Interviewer: The target is the bacterial sulfurtransferase complex subunit TusB: MLHTVNKSPFLNQTLKHCLGRIQSGDSVLLLEDGVYAALSSQPWAMLMNPSHQYYAIKADVEARGLGEDKLLSHITLIDYEQFVELSTEHSTVQSWY

The starting design is a 71-residue minibinder: GTEYFVYLIPGGKKIGDYQRFKLIIKRKEDGELVPVLFFNLLFKSEEEAKKLAEKWAEALKNAKPVELERQ

Backbone model:
């Protein structure tokens, strides 16, 4: 399953709810304000278990001024075309918002 | 089979070189269109956003399930 998270962990618990249901083989895509979850110096960084695959939309990261040096090293930055490809690699896409 | 429709709605203020778009995916259920997925997208041009919407439409021809989860 591909999980998408579009809300900031600064403002709500969408990420926490998603991570509470994530299963082996699932991936997480951070988009819109959800890209703030990729920040390495925040309390929720410990919840981002590196055994899962995590992605963030490059345009959303850039638009918010987040430098790659401030992100968790196991987050993969992707464009929207790679998002489409990622969605086809999973049987289900589940949006958390 | 399951029919999906992809809508692209330009809108909002630009952010630097980025323009904002809303991409909406609807599924046809019993003669009605039901929104099942949506994203706010950032592109540098409407042309790039249209190309992405076409890629989503092509991918959805394979009838991939899409679900929304609320807080």
């Amino acid at each position: 399953m591909l999980h998408t998270v579009n809300k900031s962990p600064f403002l709500n618990q969408t990420l926490k709810h998603c991570l509470g249901r994530i299963q082996s083989g699932d991936s997480v895509l951070l988009l819109e304000d959800g890209v703030y979850a990729a920040l390495s110096s925040q309390p929720w960084a410990m919840l981002m278990n590196p055994s899962h695959q995590y992605y963030a939309i490059k345009a959303d990261v850039e638009a918010r001024g987040l430098g790659e040096d401030k992100l968790l090293s196991h987050i993969t930055l992707i464009d929207y075309e790679q998002f489409v490809e990622l969605s086809t690699e999973h049987s289900t896409v589940q949006s958390w918002y | 089979g399951t029919e999906y429709f992809v809508y692209l709605i330009p809108g909002g203020k630009k952010i630097g070189d980025y323009q904002r778009f809303k991409l909406i995916i609807k599924r046809k259920e019993d003669g009605e269109l039901v929104p099942v997925l949506f994203f706010n997208l950032l592109f540098k041009s409407e042309e790039e956003a249209k190309k992405l919407a076409e890629k989503w439409a092509e991918a959805l021809k394979n009838a991939k399930p899409v679900e929304l989860e609320r807080q």

How does it sit?

Designer: Its third strand lies against target Leu31, Glu32, Tyr80 and Phe83, while its helix covers the target helix around Val84. Its fourth strand makes a backbone hydrogen bond with target Val93. All structures and binding outcomes here are computational estimates, not measurements.

Interviewer: What does the binder substitution pair Tyr18Phe/Leu68Tyr do to binding?

Designer: Tyr18 touches target Ala59 and Ala63 and hydrogen-bonds to Glu62; Leu68 has no stable contact. Predicted binding is about unchanged, so the parent sequence stays. Phe18 touches all three, suggesting the hydroxyl is dispensable.

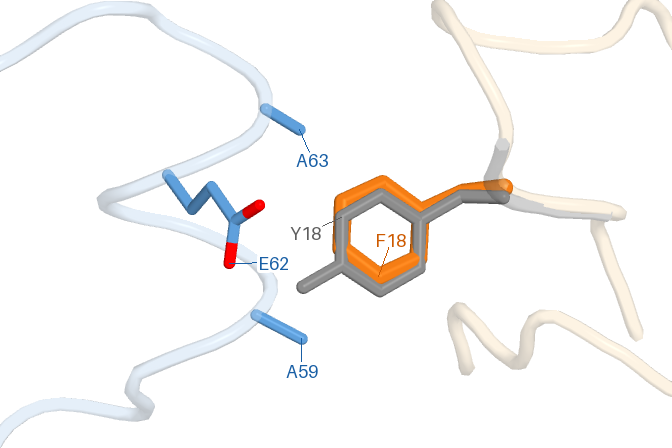
Tyr18Phe beside target Ala59, Glu62 and Ala63, with old side chains gray, new ones orange and target residues blue. These views use one predicted model apiece and draw its polar contacts as dashes; the description keeps to bonds found in a majority of the models.

Interviewer: Is Tyr18Phe/Leu41His harmful or helpful?

Designer: Leu41 rests on target Tyr80. The prediction is harmful. His41 still reaches that ring, but since Phe18 was tolerated before, the more polar histidine is the likelier cause.

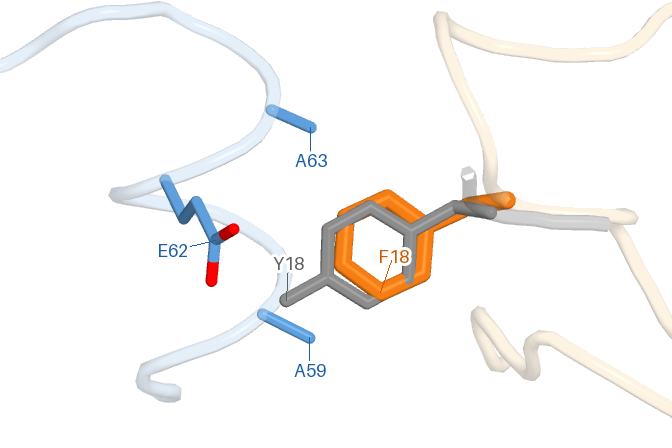
Tyr18Phe with target Ala59, Glu62 and Ala63.

Interviewer: Which way does Leu37Val/Leu41Ile shift affinity?

Designer: These leucines contact target Val93 and Tyr80, respectively. Predicted affinity drops. Ile41 keeps Tyr80, while the shorter Val37 leaves Val93 and only grazes target Ser95. Lost reach or altered branching could be responsible.

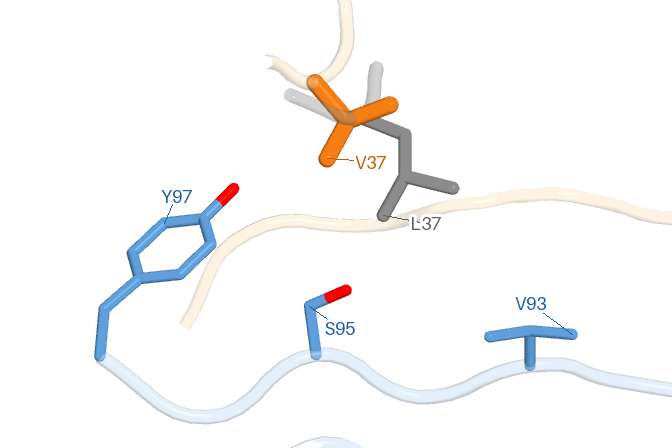
Leu37Val with target Val93, Ser95 and Tyr97.

Interviewer: What does Leu42Phe/Lys64Glu do?

Designer: Leu42 touches target Ala59, and its backbone hydrogen-bonds to Tyr80; Lys64 has no steady partner. Predicted binding is greatly impaired. No reliable pose emerges, so I cannot separate possible crowding from the charge reversal.

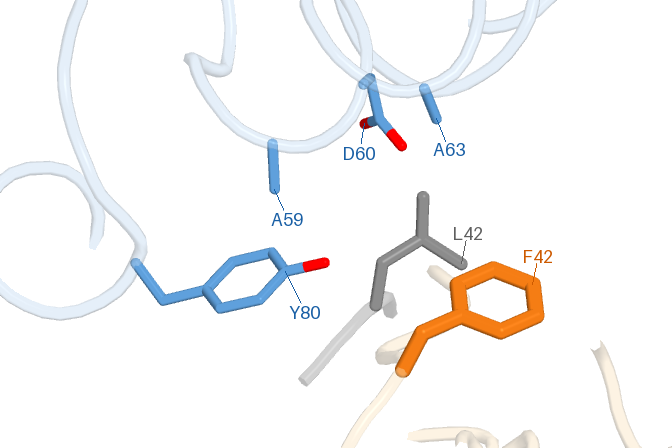
Leu42Phe with target Ala59, Asp60, Ala63 and Tyr80.

Interviewer: Does Phe38Val/Phe39Thr help or harm?

Designer: Phe38 meets target Tyr97, and Phe39 covers target Leu31 and Phe83. It is predicted to harm. Both rings' contacts vanish, and Thr39's new hydrogen bond to target Glu32 apparently cannot replace that nonpolar packing.

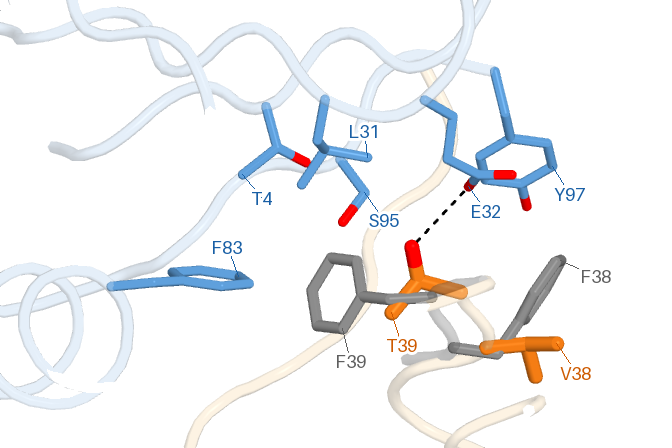
Phe38Val/Phe39Thr with target Leu31, Glu32, Phe83 and Tyr97.

Interviewer: Where does affinity go with Leu37Gln/Phe39Tyr?

Designer: Leu37 lies against target Val93, Phe39 against target Leu31 and Phe83. Predicted affinity rises, and this becomes the parent sequence. Gln37 hydrogen-bonds to target Ser95 while Tyr39 preserves the aromatic packing. Adding a polar bond while keeping the ring may explain it, though neither substitution is isolated.

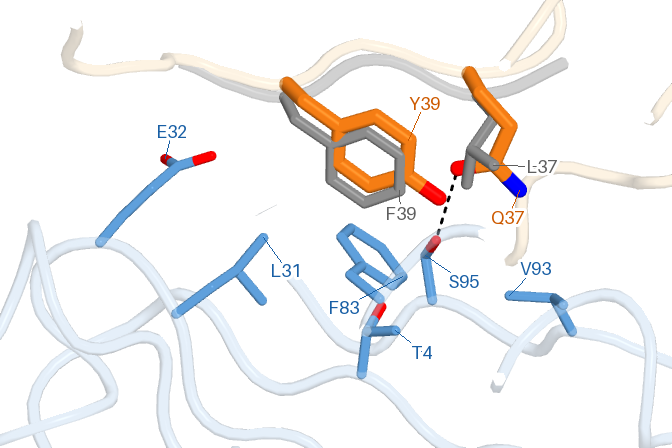
Leu37Gln/Phe39Tyr with target Leu31, Phe83, Val93 and Ser95.

Interviewer: How does Leu42Ile/Leu68Ile affect binding?

Designer: Leu42 contacts target Ala59 and Tyr80; Leu68 has no lasting contact. Modelled binding stays about the same, as does the parent sequence. Ile42 keeps both contacts and adds target Asp60, so a similarly sized aliphatic residue seems acceptable.

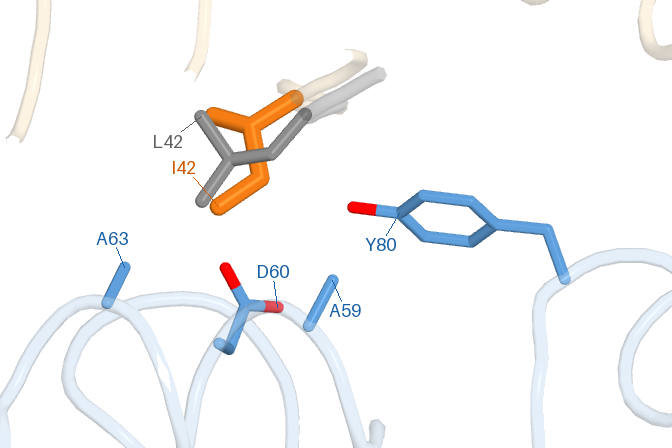
Leu42Ile with target Ala59, Asp60 and Tyr80.

Interviewer: Is Leu41Tyr/Gln71Ser helpful or harmful?

Designer: Leu41 sits on target Tyr80, and Gln71 brushes target Tyr97. Very harmful, by prediction. The candidate has no dependable pose; tyrosine may fit poorly at 41, but contacts cannot settle that.

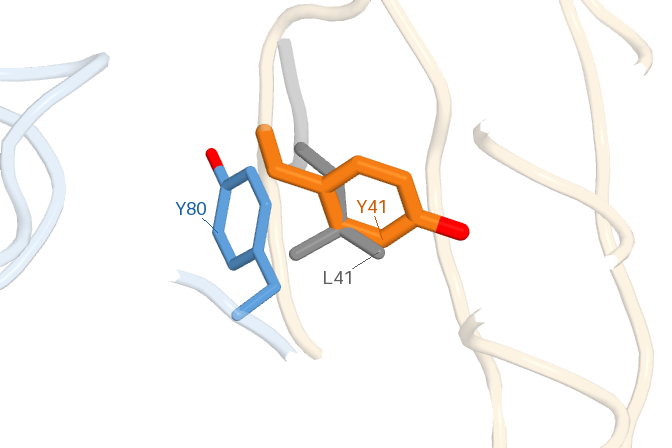
Leu41Tyr by target Tyr80, with the variant overlaid on the earlier pose.

Interviewer: Does Leu41Phe/Ala59Met raise or lower affinity?

Designer: Besides Leu41's contact with target Tyr80, this involves binder Ala59, which skims target Val84 and Thr88. Expected affinity falls. Phe41 adds target Phe83, and Met59 packs against Val84 and Thr88, so the added contacts don't explain the decline.

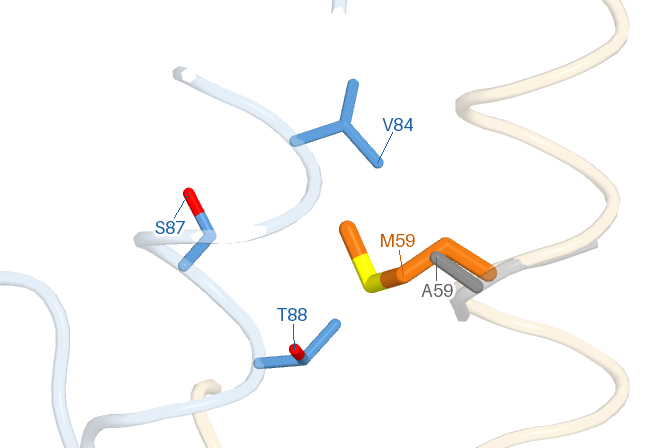
Binder Ala59Met with target Val84, Ser87 and Thr88.

Interviewer: What is the effect of Leu52Ile/Glu67Arg?

Designer: Leu52 touches target Tyr80 and Glu81; Glu67 has no steady contact in the current parent sequence. Predicted binding is enhanced, and both substitutions carry forward. Ile52 keeps its partners, and Arg67 forms backbone hydrogen bonds with target Ser91 and Val93. Binder Lys55, Trp56 and Lys64 gain target Val84, Ser87 and Thr88, respectively. The helix and strand may seat better together.

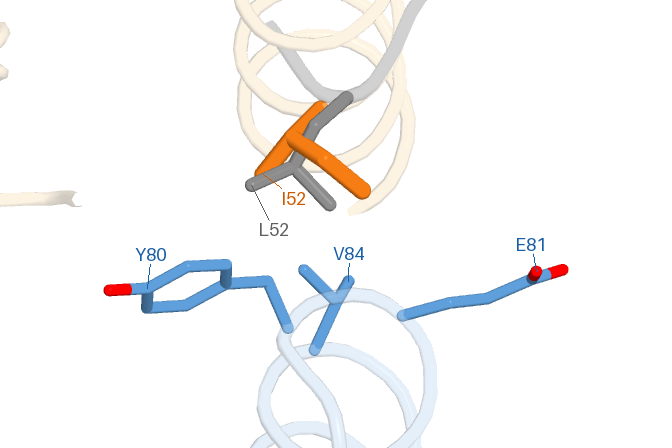
Leu52Ile with target Tyr80, Glu81 and Val84.

Interviewer: Does Leu41Lys/Ile52Val harm or help?

Designer: Both old residues touch target Tyr80, and Ile52 also meets Glu81. The prediction is severe harm, with no trustworthy pose. Introducing a charge while trimming a side chain plausibly spoils the nonpolar cover around that ring.

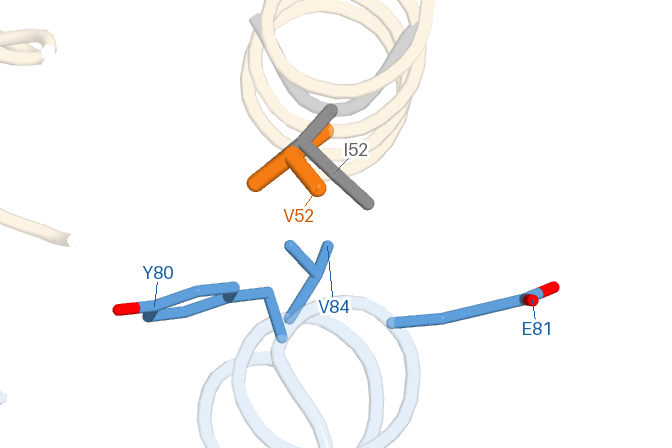
Ile52Val by target Tyr80, Glu81 and Val84, with the variant overlaid on the earlier pose.

Interviewer: Which direction does Gln19Arg/Lys51Arg take affinity?

Designer: Neither old residue steadily contacts the target. Downward, in the prediction. Arg51 gains a salt bridge to target Glu81, but binder Pro65 loses target Ser87 and Val93, and binder Val66 loses its backbone bond to target Ser91. Those loop contacts may matter more.

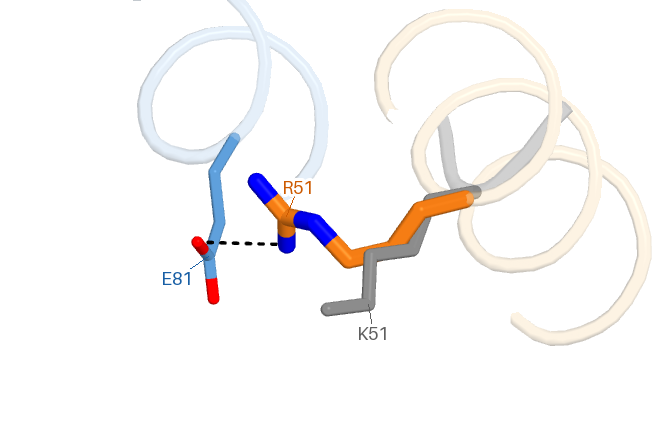
Lys51Arg with target Glu81.

Interviewer: What does Lys51Arg/Trp56Phe do?

Designer: Lys51 lacks a regular partner, while Trp56 spans target Phe83, Val84 and Ser87. Computed binding is impaired. The salt bridge forms again, but Phe56 misses Ser87, and binder Lys64 and Pro65 lose their contacts. The smaller ring may support that loop less well.

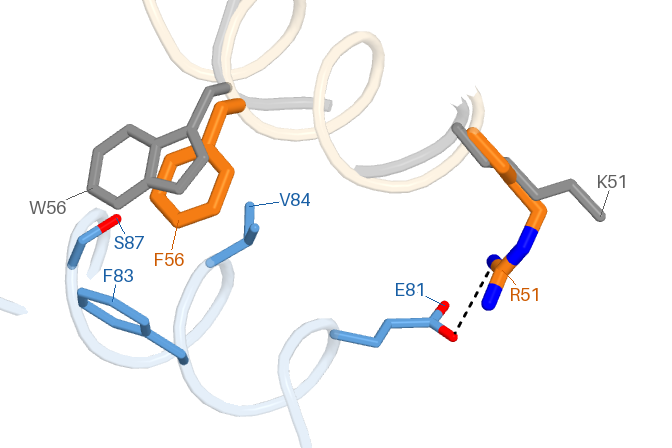
Lys51Arg/Trp56Phe with target Glu81, Phe83, Val84 and Ser87.

Interviewer: Is Trp56Tyr/Pro65Leu good or bad for the complex?

Designer: Trp56 covers target Phe83, Val84 and Ser87; Pro65 touches target Ser87 and Val93. It is predicted to be very harmful. The pose shifts, and although Tyr56 keeps those partners and adds target Thr88, Leu65 holds nothing steadily. Proline's rigidity may be what positions the loop.

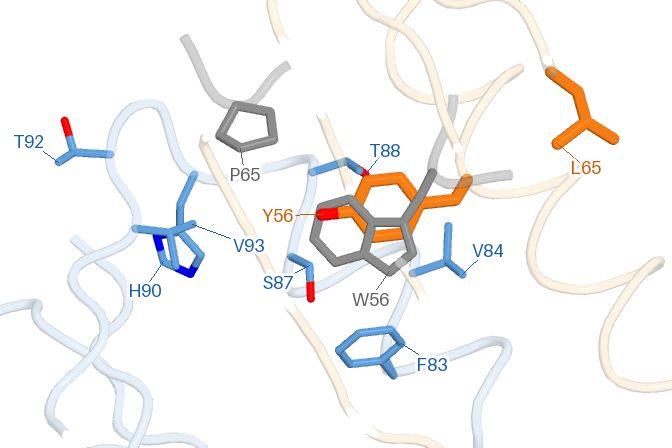
Trp56Tyr/Pro65Leu with target Phe83, Val84, Ser87, Thr88 and Val93.

Interviewer: How does affinity move with Trp56Phe/Lys64Val?

Designer: Trp56 lies on the target helix, and Lys64 touches target Thr88. Predicted affinity declines. Phe56 again misses target Ser87, Val64 only brushes target Ser87 and His90, and binder Pro65 and Val66 lose contacts. Either substitution could loosen the loop.

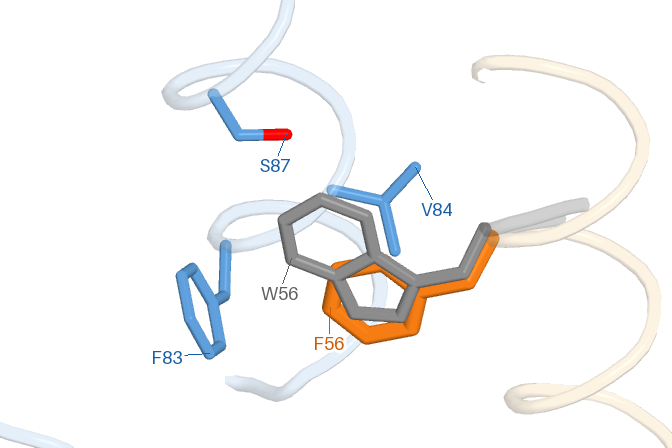
Trp56Phe with target Phe83, Val84 and Ser87.

Interviewer: How does Lys28Leu/Trp56Phe change binding?

Designer: Lys28 has no stable target contact, unlike Trp56 on the helix. Predicted binding weakens. Leu28 gains nothing, while target Ser87 slips from Phe56, and binder Lys64 and Pro65 disengage. Similar losses in every Phe56 candidate implicate the missing tryptophan.

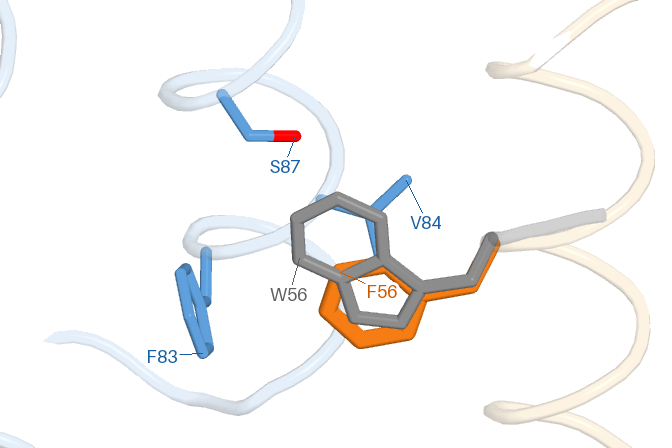
Trp56Phe beside target Phe83, Val84 and Ser87.

Interviewer: Is Arg67Lys/Arg70Tyr harmful or helpful?

Designer: Arg67's backbone pairs with target Ser91 and Val93, and Arg70 lies against target Tyr97. Strongly harmful, the prediction says. The binder repositions, both sites lose contact, and binder Tyr39 leaves target Leu31 and Phe83. Keeping a positive charge at 67 apparently isn't sufficient in this combination.

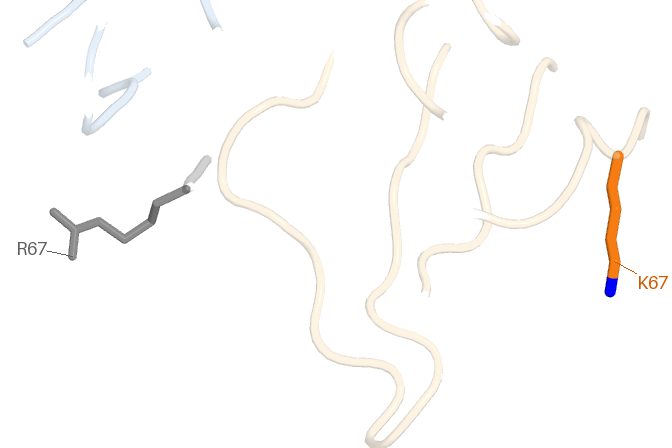
Arg67Lys, with the old binder overlaid on the new pose and no target residue near enough to draw.

Interviewer: Does Gln37Ile/Arg67Ile move affinity up or down?

Designer: Gln37 hydrogen-bonds to target Ser95, and Arg67 pairs with the target backbone. Modelled affinity goes down. Neither isoleucine makes steady contact, and binder Lys64 and Pro65 detach. Isoleucine cannot supply glutamine's side-chain bond; any effect on backbone pairing is presumably indirect.

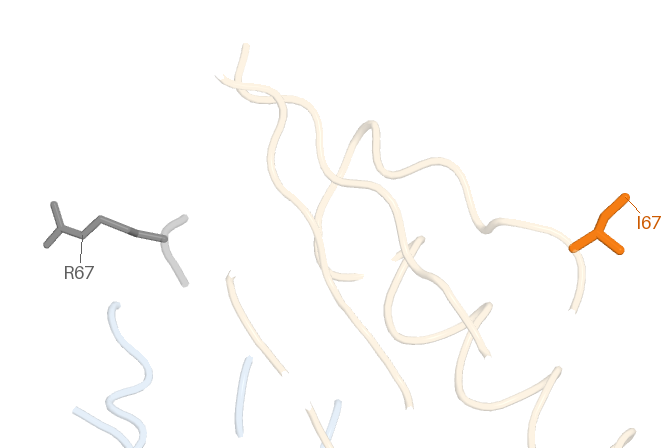
Arg67Ile, with the old binder overlaid on the new pose and no target residue within drawing range.

Interviewer: What does Tyr18Met/Pro65Tyr do to binding?

Designer: Tyr18 contacts target Ala59, Glu62 and Ala63; Pro65 meets target Ser87 and Val93. Predicted binding is greatly impaired. Neither replacement holds a contact, and binder Val66's backbone bond disappears. Losing the ring at 18, the loop's rigidity, or both could explain it.

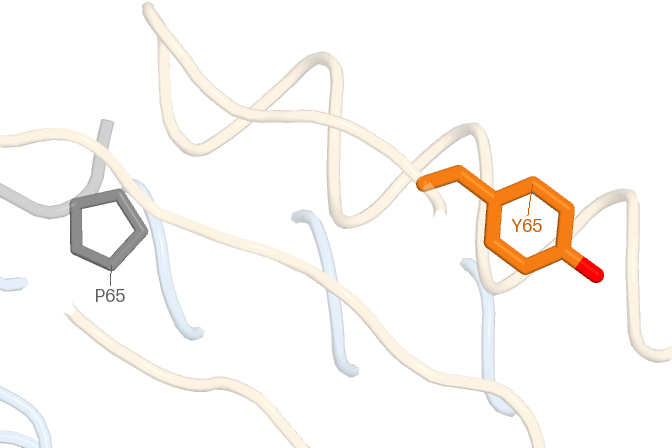
Pro65Tyr, with the old binder overlaid on the new pose and no target residue close enough to show.

Interviewer: Which design comes out best overall?

Designer: The one carrying Leu37Gln/Phe39Tyr/Leu52Ile/Glu67Arg, predicted to bind far better than the start, with a confidently modelled interface: GTEYFVYLIPGGKKIGDYQRFKLIIKRKEDGELVPVQFYNLLFKSEEEAKKIAEKWAEALKNAKPVRLERQ

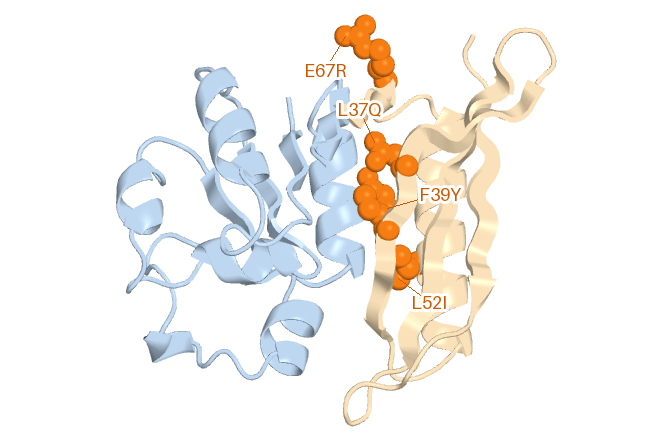
The final complex, with the target pale blue, the binder pale orange and side chains differing from the start as orange spheres.

Interviewer: What does this target want from a binder?

Designer: The predictions favor nonpolar cover for its helices: binder Leu41, Phe43 and Ile52 around target Tyr80, an aromatic at 39 over target Leu31 and Phe83, and Trp56 across target Phe83, Val84 and Ser87. Near target Ala59, they favor a ring at binder 18 and leucine or isoleucine at 42.

The favored design adds polar links from binder Gln37, Asn40 and Lys55 to target Ser95, Glu32 and Glu81, respectively. Binder Pro65 leads into a stretch where Val66, Arg67, Glu69 and Gln71 pair with the target backbone at Ser91, Val93 and Ser95.

Because substitutions came in pairs, individual preferences are inferences. Still, the predictions argue against replacing binder Leu41, Trp56, Pro65 or Arg67, stripping the rings from 38 and 39, or gaining a salt bridge at the expense of the loop's contacts.